Researcher: This site on a DUF2294 family protein from Actinomycetota mixes oily aromatic side chains with charged ones, mostly along helices. A binder has to cover nonpolar surface while paying for any water it strips from the charges.

The target sequence is: MSEPPPPAGMHDSPLQAISNAMAQIYKTQFGRGPTKVKTYFAGPDAVVCILEDTQTPAEKRLVELREDQRLRDVRLFFQYATEDDLRAPVEQATGRRVRAFISGIDVRADASAEVFLLEDGATAAREAPPA

The starting minibinder, 77 residues long, is: SQAALRRARAIAEGKVEVLQITADSPSMRRYLRRGGLRRLRRFLRRVFGDLKRNGVIEDWEYDPRRARVTVYVRRAR

Backbone model:
């Protein structure tokens, strides 16, 4: 039996790989990435990615106009329209399917959360578990 | 048109501010191609059309080729 290839991110943690991918996705899609990203396991079956300082100057201007509810609606529309981009790096890093995706934003704090609920991890059985 | 020229002048004179919100990616382009453009236009009309009606913004437009919303805001003073 040949040795399986090392899992993706053997020299980096799966959580770091997810954080890096999320930051790049935000930058590509919205024109600006967050300055702070942190990804956590929440128990064995959930991944939470917190992204801060994500707003462009135009979005900050909408907050100044007291239209933060509108900015939240627009951001969430785009996140759910493109949710496959957000799910993919989580599935790649964990080897598990995402069964639910939840996106949220506190516009005044300029903080976003991307939450991924994972299916049972049958597909990752032959590789080291993600950290 | 005279309206377009009047807007261009107001922007050049600093009386109207231009805000651009872009959401462009391969996934967004796929969404728009698969019928999502109609849903997005309805959503944007509800959000920004309401703001225009209420006087919060002067006007808005959406360019699907650039996946970009442009919002025009009159500066105070």
């Amino acid at each position: 039996m040949s040795e399986p290839p090392p899992p993706a991110g053997m020299h980096d943690s799966p959580l770091q790989a997810i954080s890096n991918a999320m930051a790049q996705i935000y930058k590509t899609q919205f024109g600006r990435g967050p300055t702070k990203v942190k990804t956590y396991f929440a128990g064995p079956d959930a991944v939470v990615c917190i992204l801060e300082d994500t707003q462009t100057p135009a979005e900050k201007r909408l907050v100044e106009l007291r239209e933060d509810q509108r900015l939240r609606d627009v951001r969430l529309f785009f996140q759910y329209a493109t949710e496959d981009d957000l799910r993919a790096p989580v599935e790649q890093a964990t080897g598990r399917r995402v069964r639910a995706f939840i996106s949220g934003i506190d516009v005044r704090a300029d903080a976003s959360a991307e939450v991924f609920l994972l299916e049972d991890g049958a597909t990752a059985a032959r590789e080291a578990p993600p950290a | 048109s005279q309206a377009a020229l009047r807007r261009a002048r107001a922007i050049a004179e600093g009386k109207v501010e231009v805000l651009q919100i872009t959401a462009d990616s391969p996934s967004m382009r796929r969404y728009l191609r698969r019928g999502g453009l109609r849903r997005l236009r309805r959503f944007l009309r509800r959000v920004f059309g309401d703001l225009k009606r209420n006087g919060v913004i002067e006007d808005w437009e959406y360019d699907p080729r650039r996946a970009r919303v442009t919002v025009y805001v009159r500066r105070a003073r």

Modeller: Every structure and binding effect here is computed rather than measured. Each mutation is made in the binder and compared with the parent sequence, meaning the best design so far.

Researcher: Does S27Q, in helix 2, make the binder stick better?

Modeller: No, predicted binding stays roughly where it was. Serine touches target T82 and hydrogen-bonds to target D85. The longer glutamine rests against both and bonds to target T28 instead. Binder I21 and R30 gain contacts while binder D24 loses a backbone hydrogen bond, so the changes may cancel.

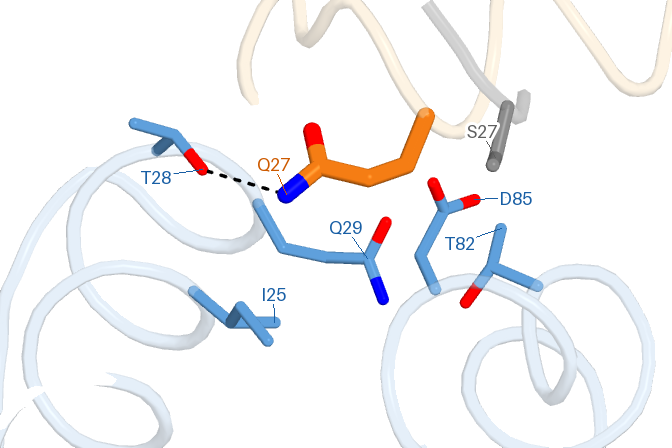
S27Q near target T28, T82 and D85, with the old side chain gray, the new one orange and target residues blue. Throughout, dashed lines are the polar contacts of just the one model drawn; the discussion ignores those that don't recur across predictions.

Researcher: Assuming the loop mutant V56K were built, would it beat the parent sequence?

Modeller: Probably not; they are predicted to be even. Valine's packing against target E67 becomes a salt bridge, which may only repay the cost of pulling water off the charges.

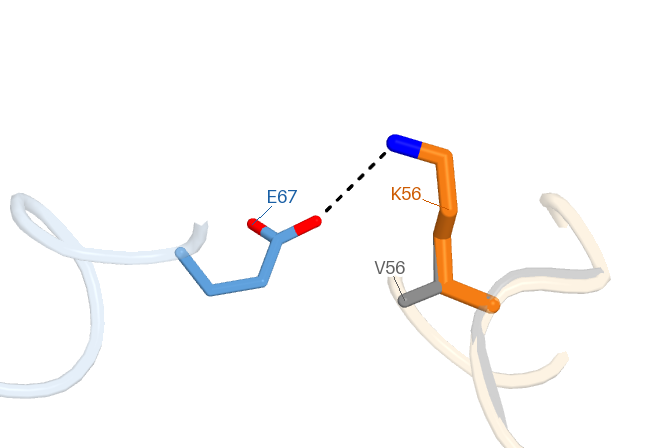
V56K beside target E67.

Researcher: True or false: F43Y, in helix 3, binds about as well as the parent sequence?

Modeller: False; predicted binding is far worse. Phenylalanine lies against target D73, V74 and F77. Tyrosine adds a hydrogen bond to the backbone of D73 but loses V74, suggesting that accommodating the hydroxyl pulls the ring from its nonpolar seat.

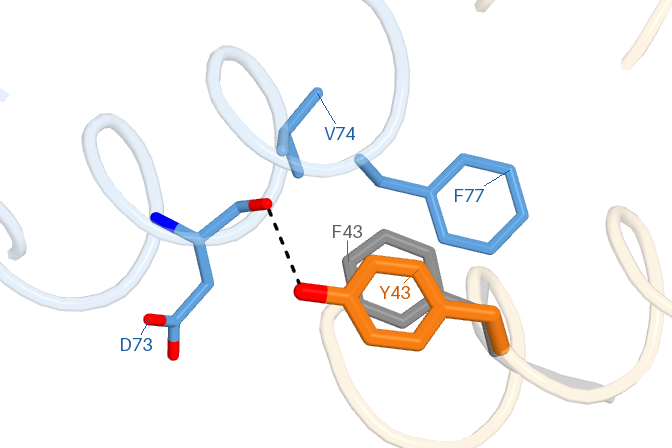
F43Y with target D73, V74 and F77.

Researcher: Does I21A, in strand 1, improve binding?

Modeller: No, it makes predicted binding worse. Isoleucine only grazes target A58, E59 and L62, whereas alanine settles against target F30. In the rearrangement, binder T22 and R30 gain polar contacts, but binder E17 loses its salt bridge to target R61 and binder L19 its packing there. The cost may therefore be indirect.

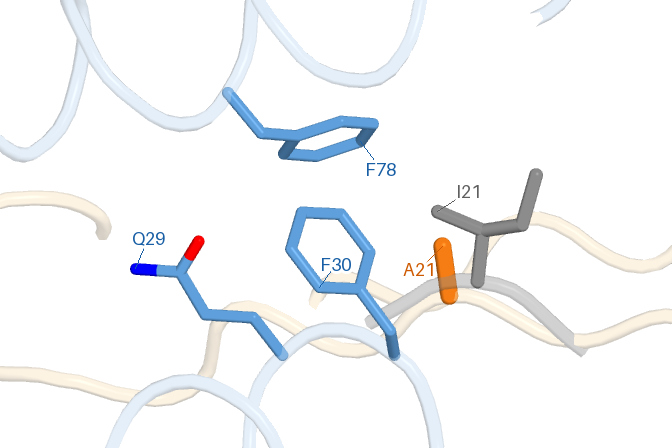
I21A near target Q29, F30 and F78, with the old binder laid onto the new pose.

Researcher: Would M28L, in helix 2, outperform the parent sequence?

Modeller: Probably not; it is predicted to fall short. Both side chains touch target F78 and T82, so the contacts don't explain the loss. Branched leucine may fit less comfortably than flexible methionine.

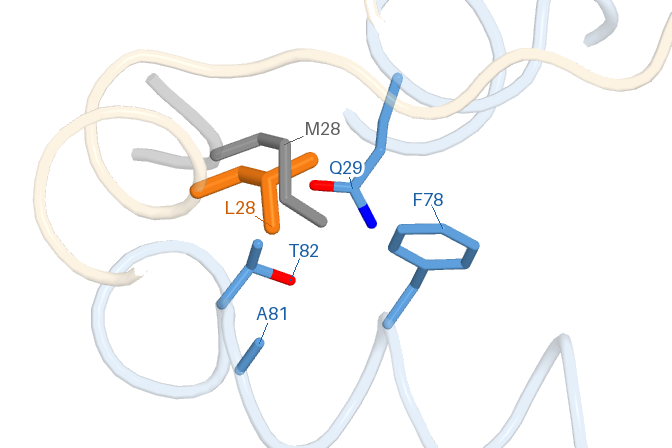
M28L beside target F78 and T82.

Researcher: Suppose I claim that L40M, in helix 3, leaves binding about equal. True or false?

Modeller: False; the mutant is predicted to bind better. Leucine touches target F77, while methionine reaches both F77 and F78. Covering the second ring plausibly outweighs the contact lost at binder R39 and the hydrogen bond lost at binder S27. L40M joins the parent sequence.

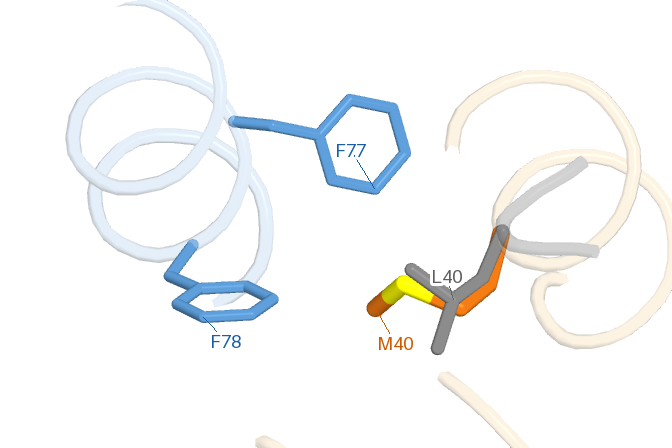
L40M with target F77 and F78.

Researcher: With M40 in the binder, does S27Q help?

Modeller: No, modelled binding is about the same. Serine and glutamine both lie against target T82 and D85. Additions elsewhere, including a salt bridge from binder R30 to target D85, bring no clear benefit.

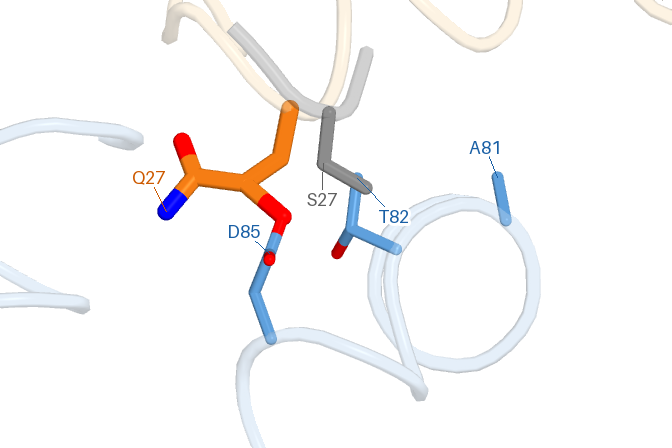
S27Q near target A81, T82 and D85.

Researcher: If N54D, in helix 3, were built, would it beat the parent sequence?

Modeller: Most likely, yes, according to the prediction. Asparagine has no stable partner, whereas aspartate forms a salt bridge with target R70, which also pairs with binder D50. A second carboxylate plausibly suits that positive charge. The pose shifts too, moving binder L19 onto target E59 and binder I21 onto target Q29, so the bridge may not be the whole explanation. N54D is carried forward.

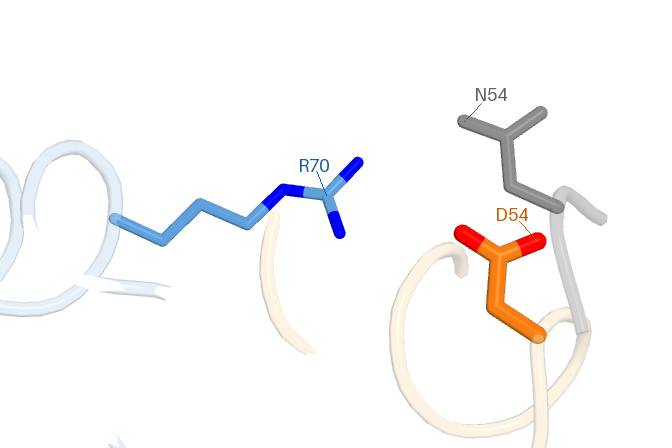
N54D beside target R70.

Researcher: True or false: the reversion M40L binds about as well as this new parent sequence?

Modeller: True, they are predicted to be about equal. In this pose leucine also reaches target F77 and F78, suggesting that covering both rings matters more than which side chain does it. The binder keeps M40.

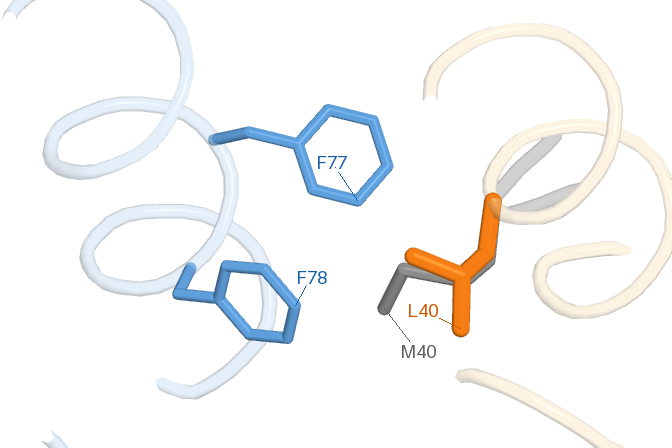
M40L with target F77 and F78.

Researcher: Does V47L, in helix 3, make the binder stick better?

Modeller: No, predicted binding is worse. Valine rests on target R70. Leucine keeps that contact, adds a backbone hydrogen bond there and reaches target V74, but binder V56 comes off target E67. The extra bulk may disturb neighbouring packing.

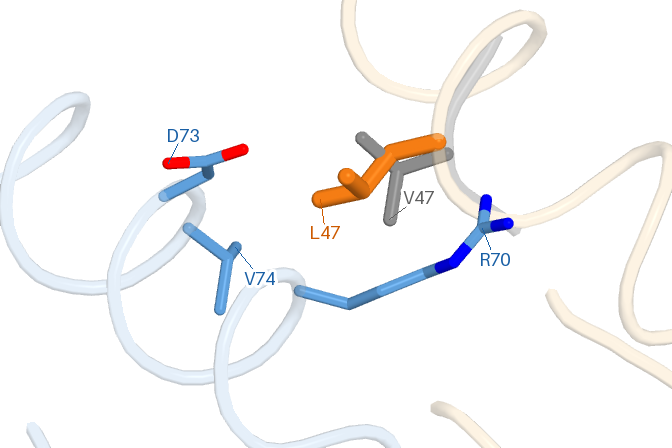
V47L among target R70, D73 and V74.

Researcher: Would the loop mutant G14A beat the parent sequence?

Modeller: Probably not; the prediction has them level. Neither glycine nor alanine makes lasting contact with the target here.

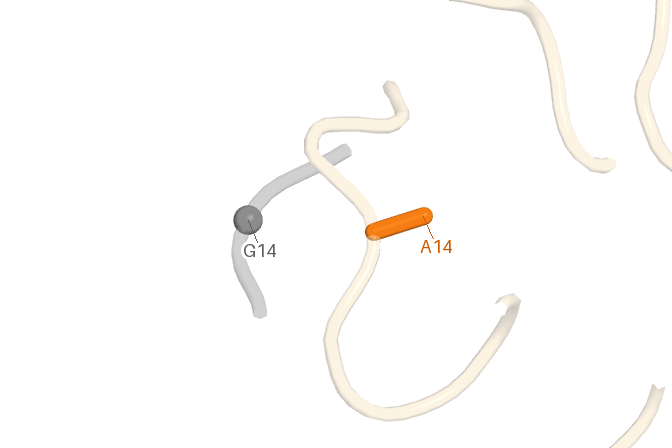
G14A, with the old binder laid onto the new pose and no target residue close enough to draw.

Researcher: Now that the binder carries D54, I claim S27Q leaves binding about equal. True or false?

Modeller: False; this time it is predicted to bind worse. Serine now only skims target A81 through D85. Glutamine presses against target T82 and D85, while binder S25 loses its hydrogen bond to D85 and binder A23 leaves target Q29. A previously tolerated mutation seems to compete with its neighbours in the shifted pose.

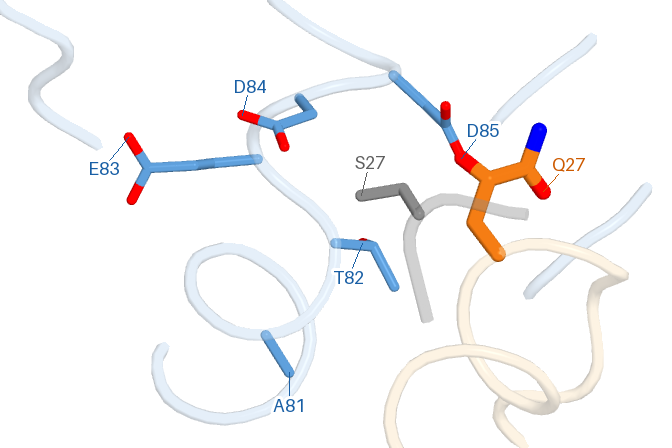
S27Q alongside target A81 through D85.

Researcher: Does D50S, in helix 3, strengthen binding?

Modeller: No, predicted binding hardly moves. The salt bridge to target R70 becomes a hydrogen bond, which may suffice with binder D54 still supplying a negative charge.

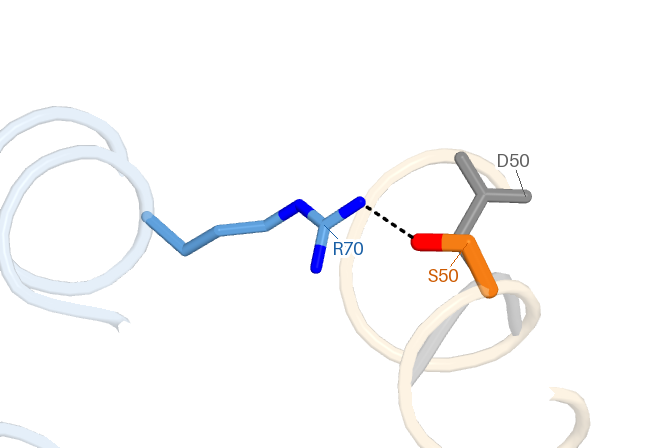
D50S beside target R70.

Researcher: Assuming the loop mutant K15M were made, would it come out ahead?

Modeller: Probably not; a tie is predicted. Neither lysine nor methionine engages the target consistently, so removing this charge seems to matter little.

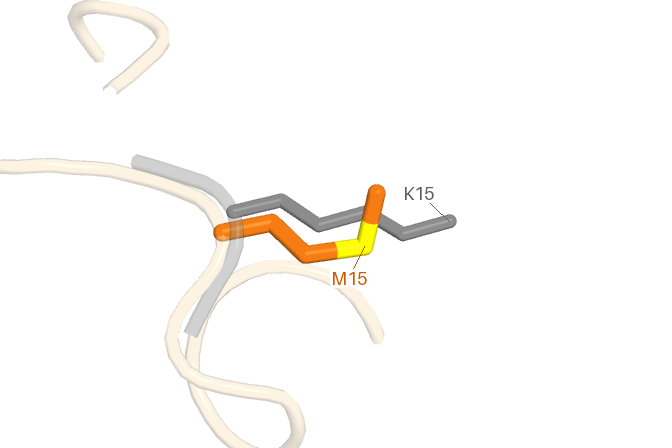
K15M, with no target residue close enough to draw.

Researcher: True or false: L51E, in helix 3, matches the parent sequence?

Modeller: False; its computed binding is worse. Leucine lies against target E67 and R70, whose side chains offer nonpolar carbon stems beneath their charged tips. Glutamate merely brushes R70 and may be repelled by E67.

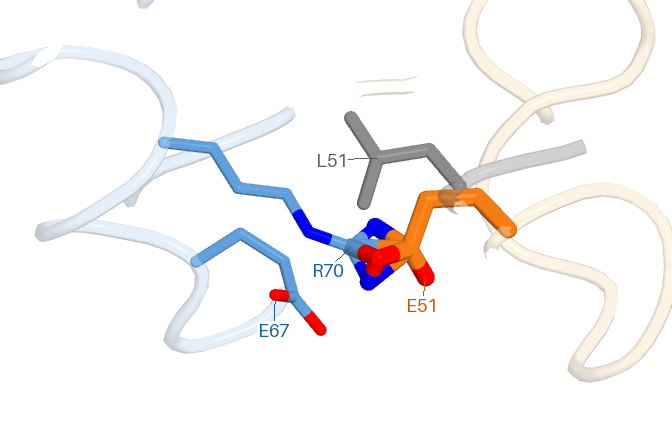
L51E with target E67 and R70.

Researcher: Does V47D, in the same helix, improve binding?

Modeller: No, it weakens predicted binding. Valine's packing on target R70 gives way to a salt bridge, but the aspartate also sits near negatively charged target D73. As with leucine here, binder V56 loses target E67. Both mutants may unsettle a fit that suits valine, with repulsion probably adding to this one's cost.

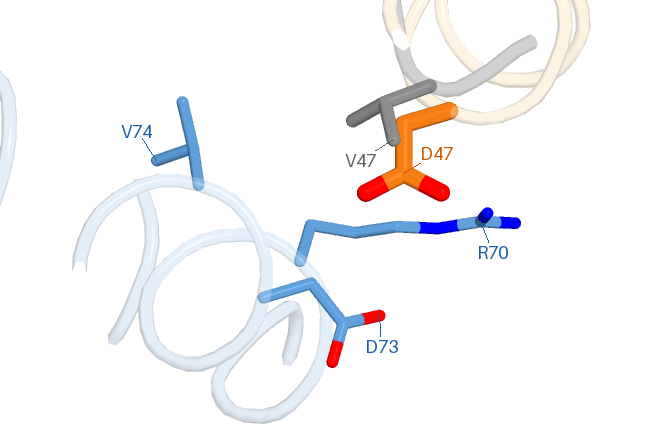
V47D among target R70, D73 and V74.

Researcher: Would M28T, in helix 2, beat the parent sequence?

Modeller: Probably not; it is predicted to fall far short. Methionine rests on target F78 and T82, but the mutant cannot be placed reliably, so its contacts are unknown. Together with leucine, threonine suggests that this position needs a long, unbranched side chain.

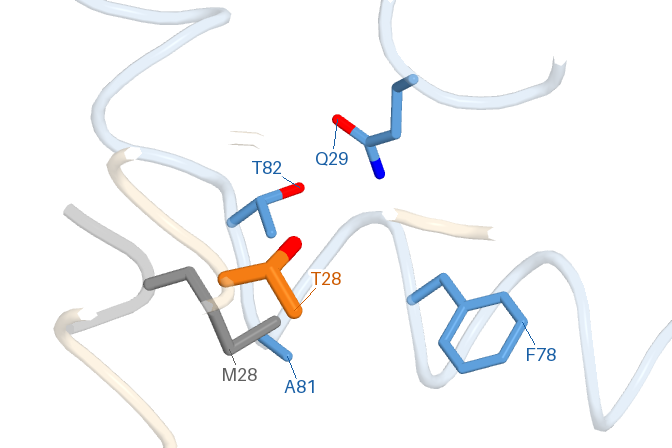
M28T with target Q29, F78, A81 and T82.

Researcher: I claim Q20V, in strand 1, binds about as well as the parent sequence. True or false?

Modeller: True, as modelled. Both side chains make only glancing contact with target Q29, F30 and G31, so there is apparently little to gain or lose.

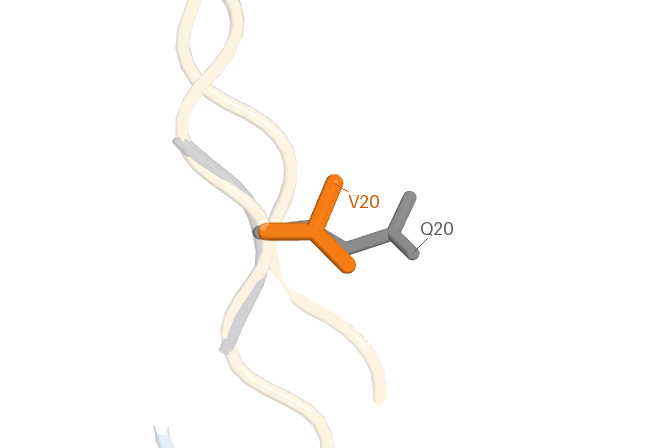
Q20V, with no target residue near enough to be drawn.

Researcher: Does S27L, in helix 2, make the binder stick better?

Modeller: No, predicted binding is far worse. Where serine hardly meets the target, leucine leans on target D84, and binder R30 loses its salt bridge to that residue. Binder Y31 and F43 also lose target A81 and D73, respectively. An oily group on this acidic edge appears to displace more useful interactions.

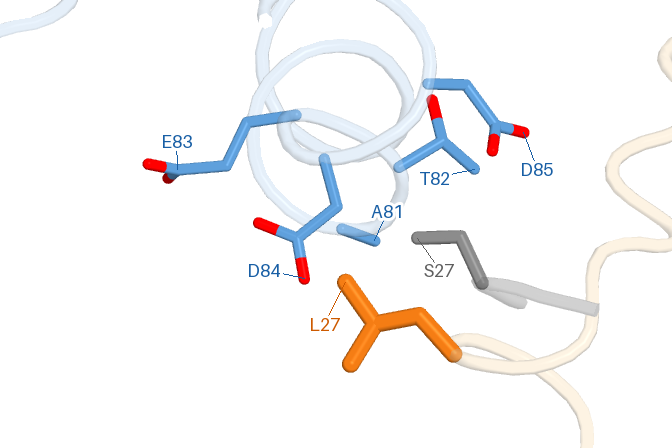
S27L alongside target A81 through D85.

Researcher: Which design comes out best overall?

Modeller: The one carrying L40M and N54D. It is predicted to bind better than the starting design, and its interface is modelled with confidence.

Its sequence is: SQAALRRARAIAEGKVEVLQITADSPSMRRYLRRGGLRRMRRFLRRVFGDLKRDGVIEDWEYDPRRARVTVYVRRAR

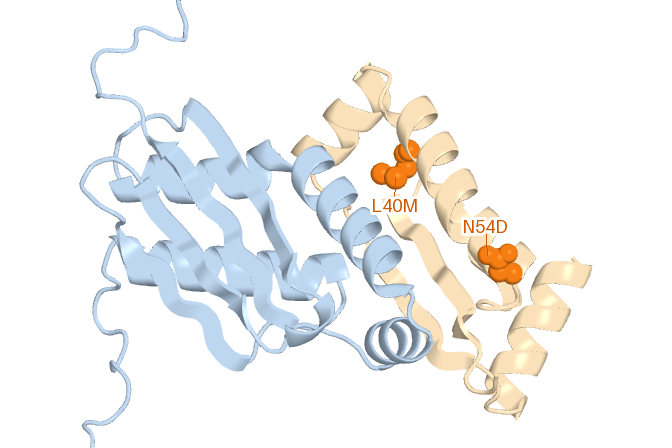
The whole final complex, with the target pale blue, the binder pale orange and side chains that differ from the start as orange spheres.

Researcher: What does this target want from a binder?

Modeller: The predictions favor nonpolar cover for target V74, F77 and F78, supplied largely by binder helices 2 and 3. That means flexible methionine at binder position 28, phenylalanine at 43, and a side chain at 40 that reaches both target rings, as methionine does and leucine can in the final pose.

Around target R70, they favor valine at binder position 47 and leucine at 51 for packing, with aspartate at 54 pairing with the charge. Position 50 can then be aspartate or serine, while the mutations at peripheral positions 14, 15 and 20 make little predicted difference.

They disfavor leucine or threonine at binder position 28, tyrosine at 43, extra bulk at 47, and acids at 47 or 51, near the target's own acids. Trimming binder I21 to alanine is unfavorable in the starting pose. In the final pose, binder position 27 is best left as a small serine, leaving room for binder S25 and R30 to engage target D85 and D84.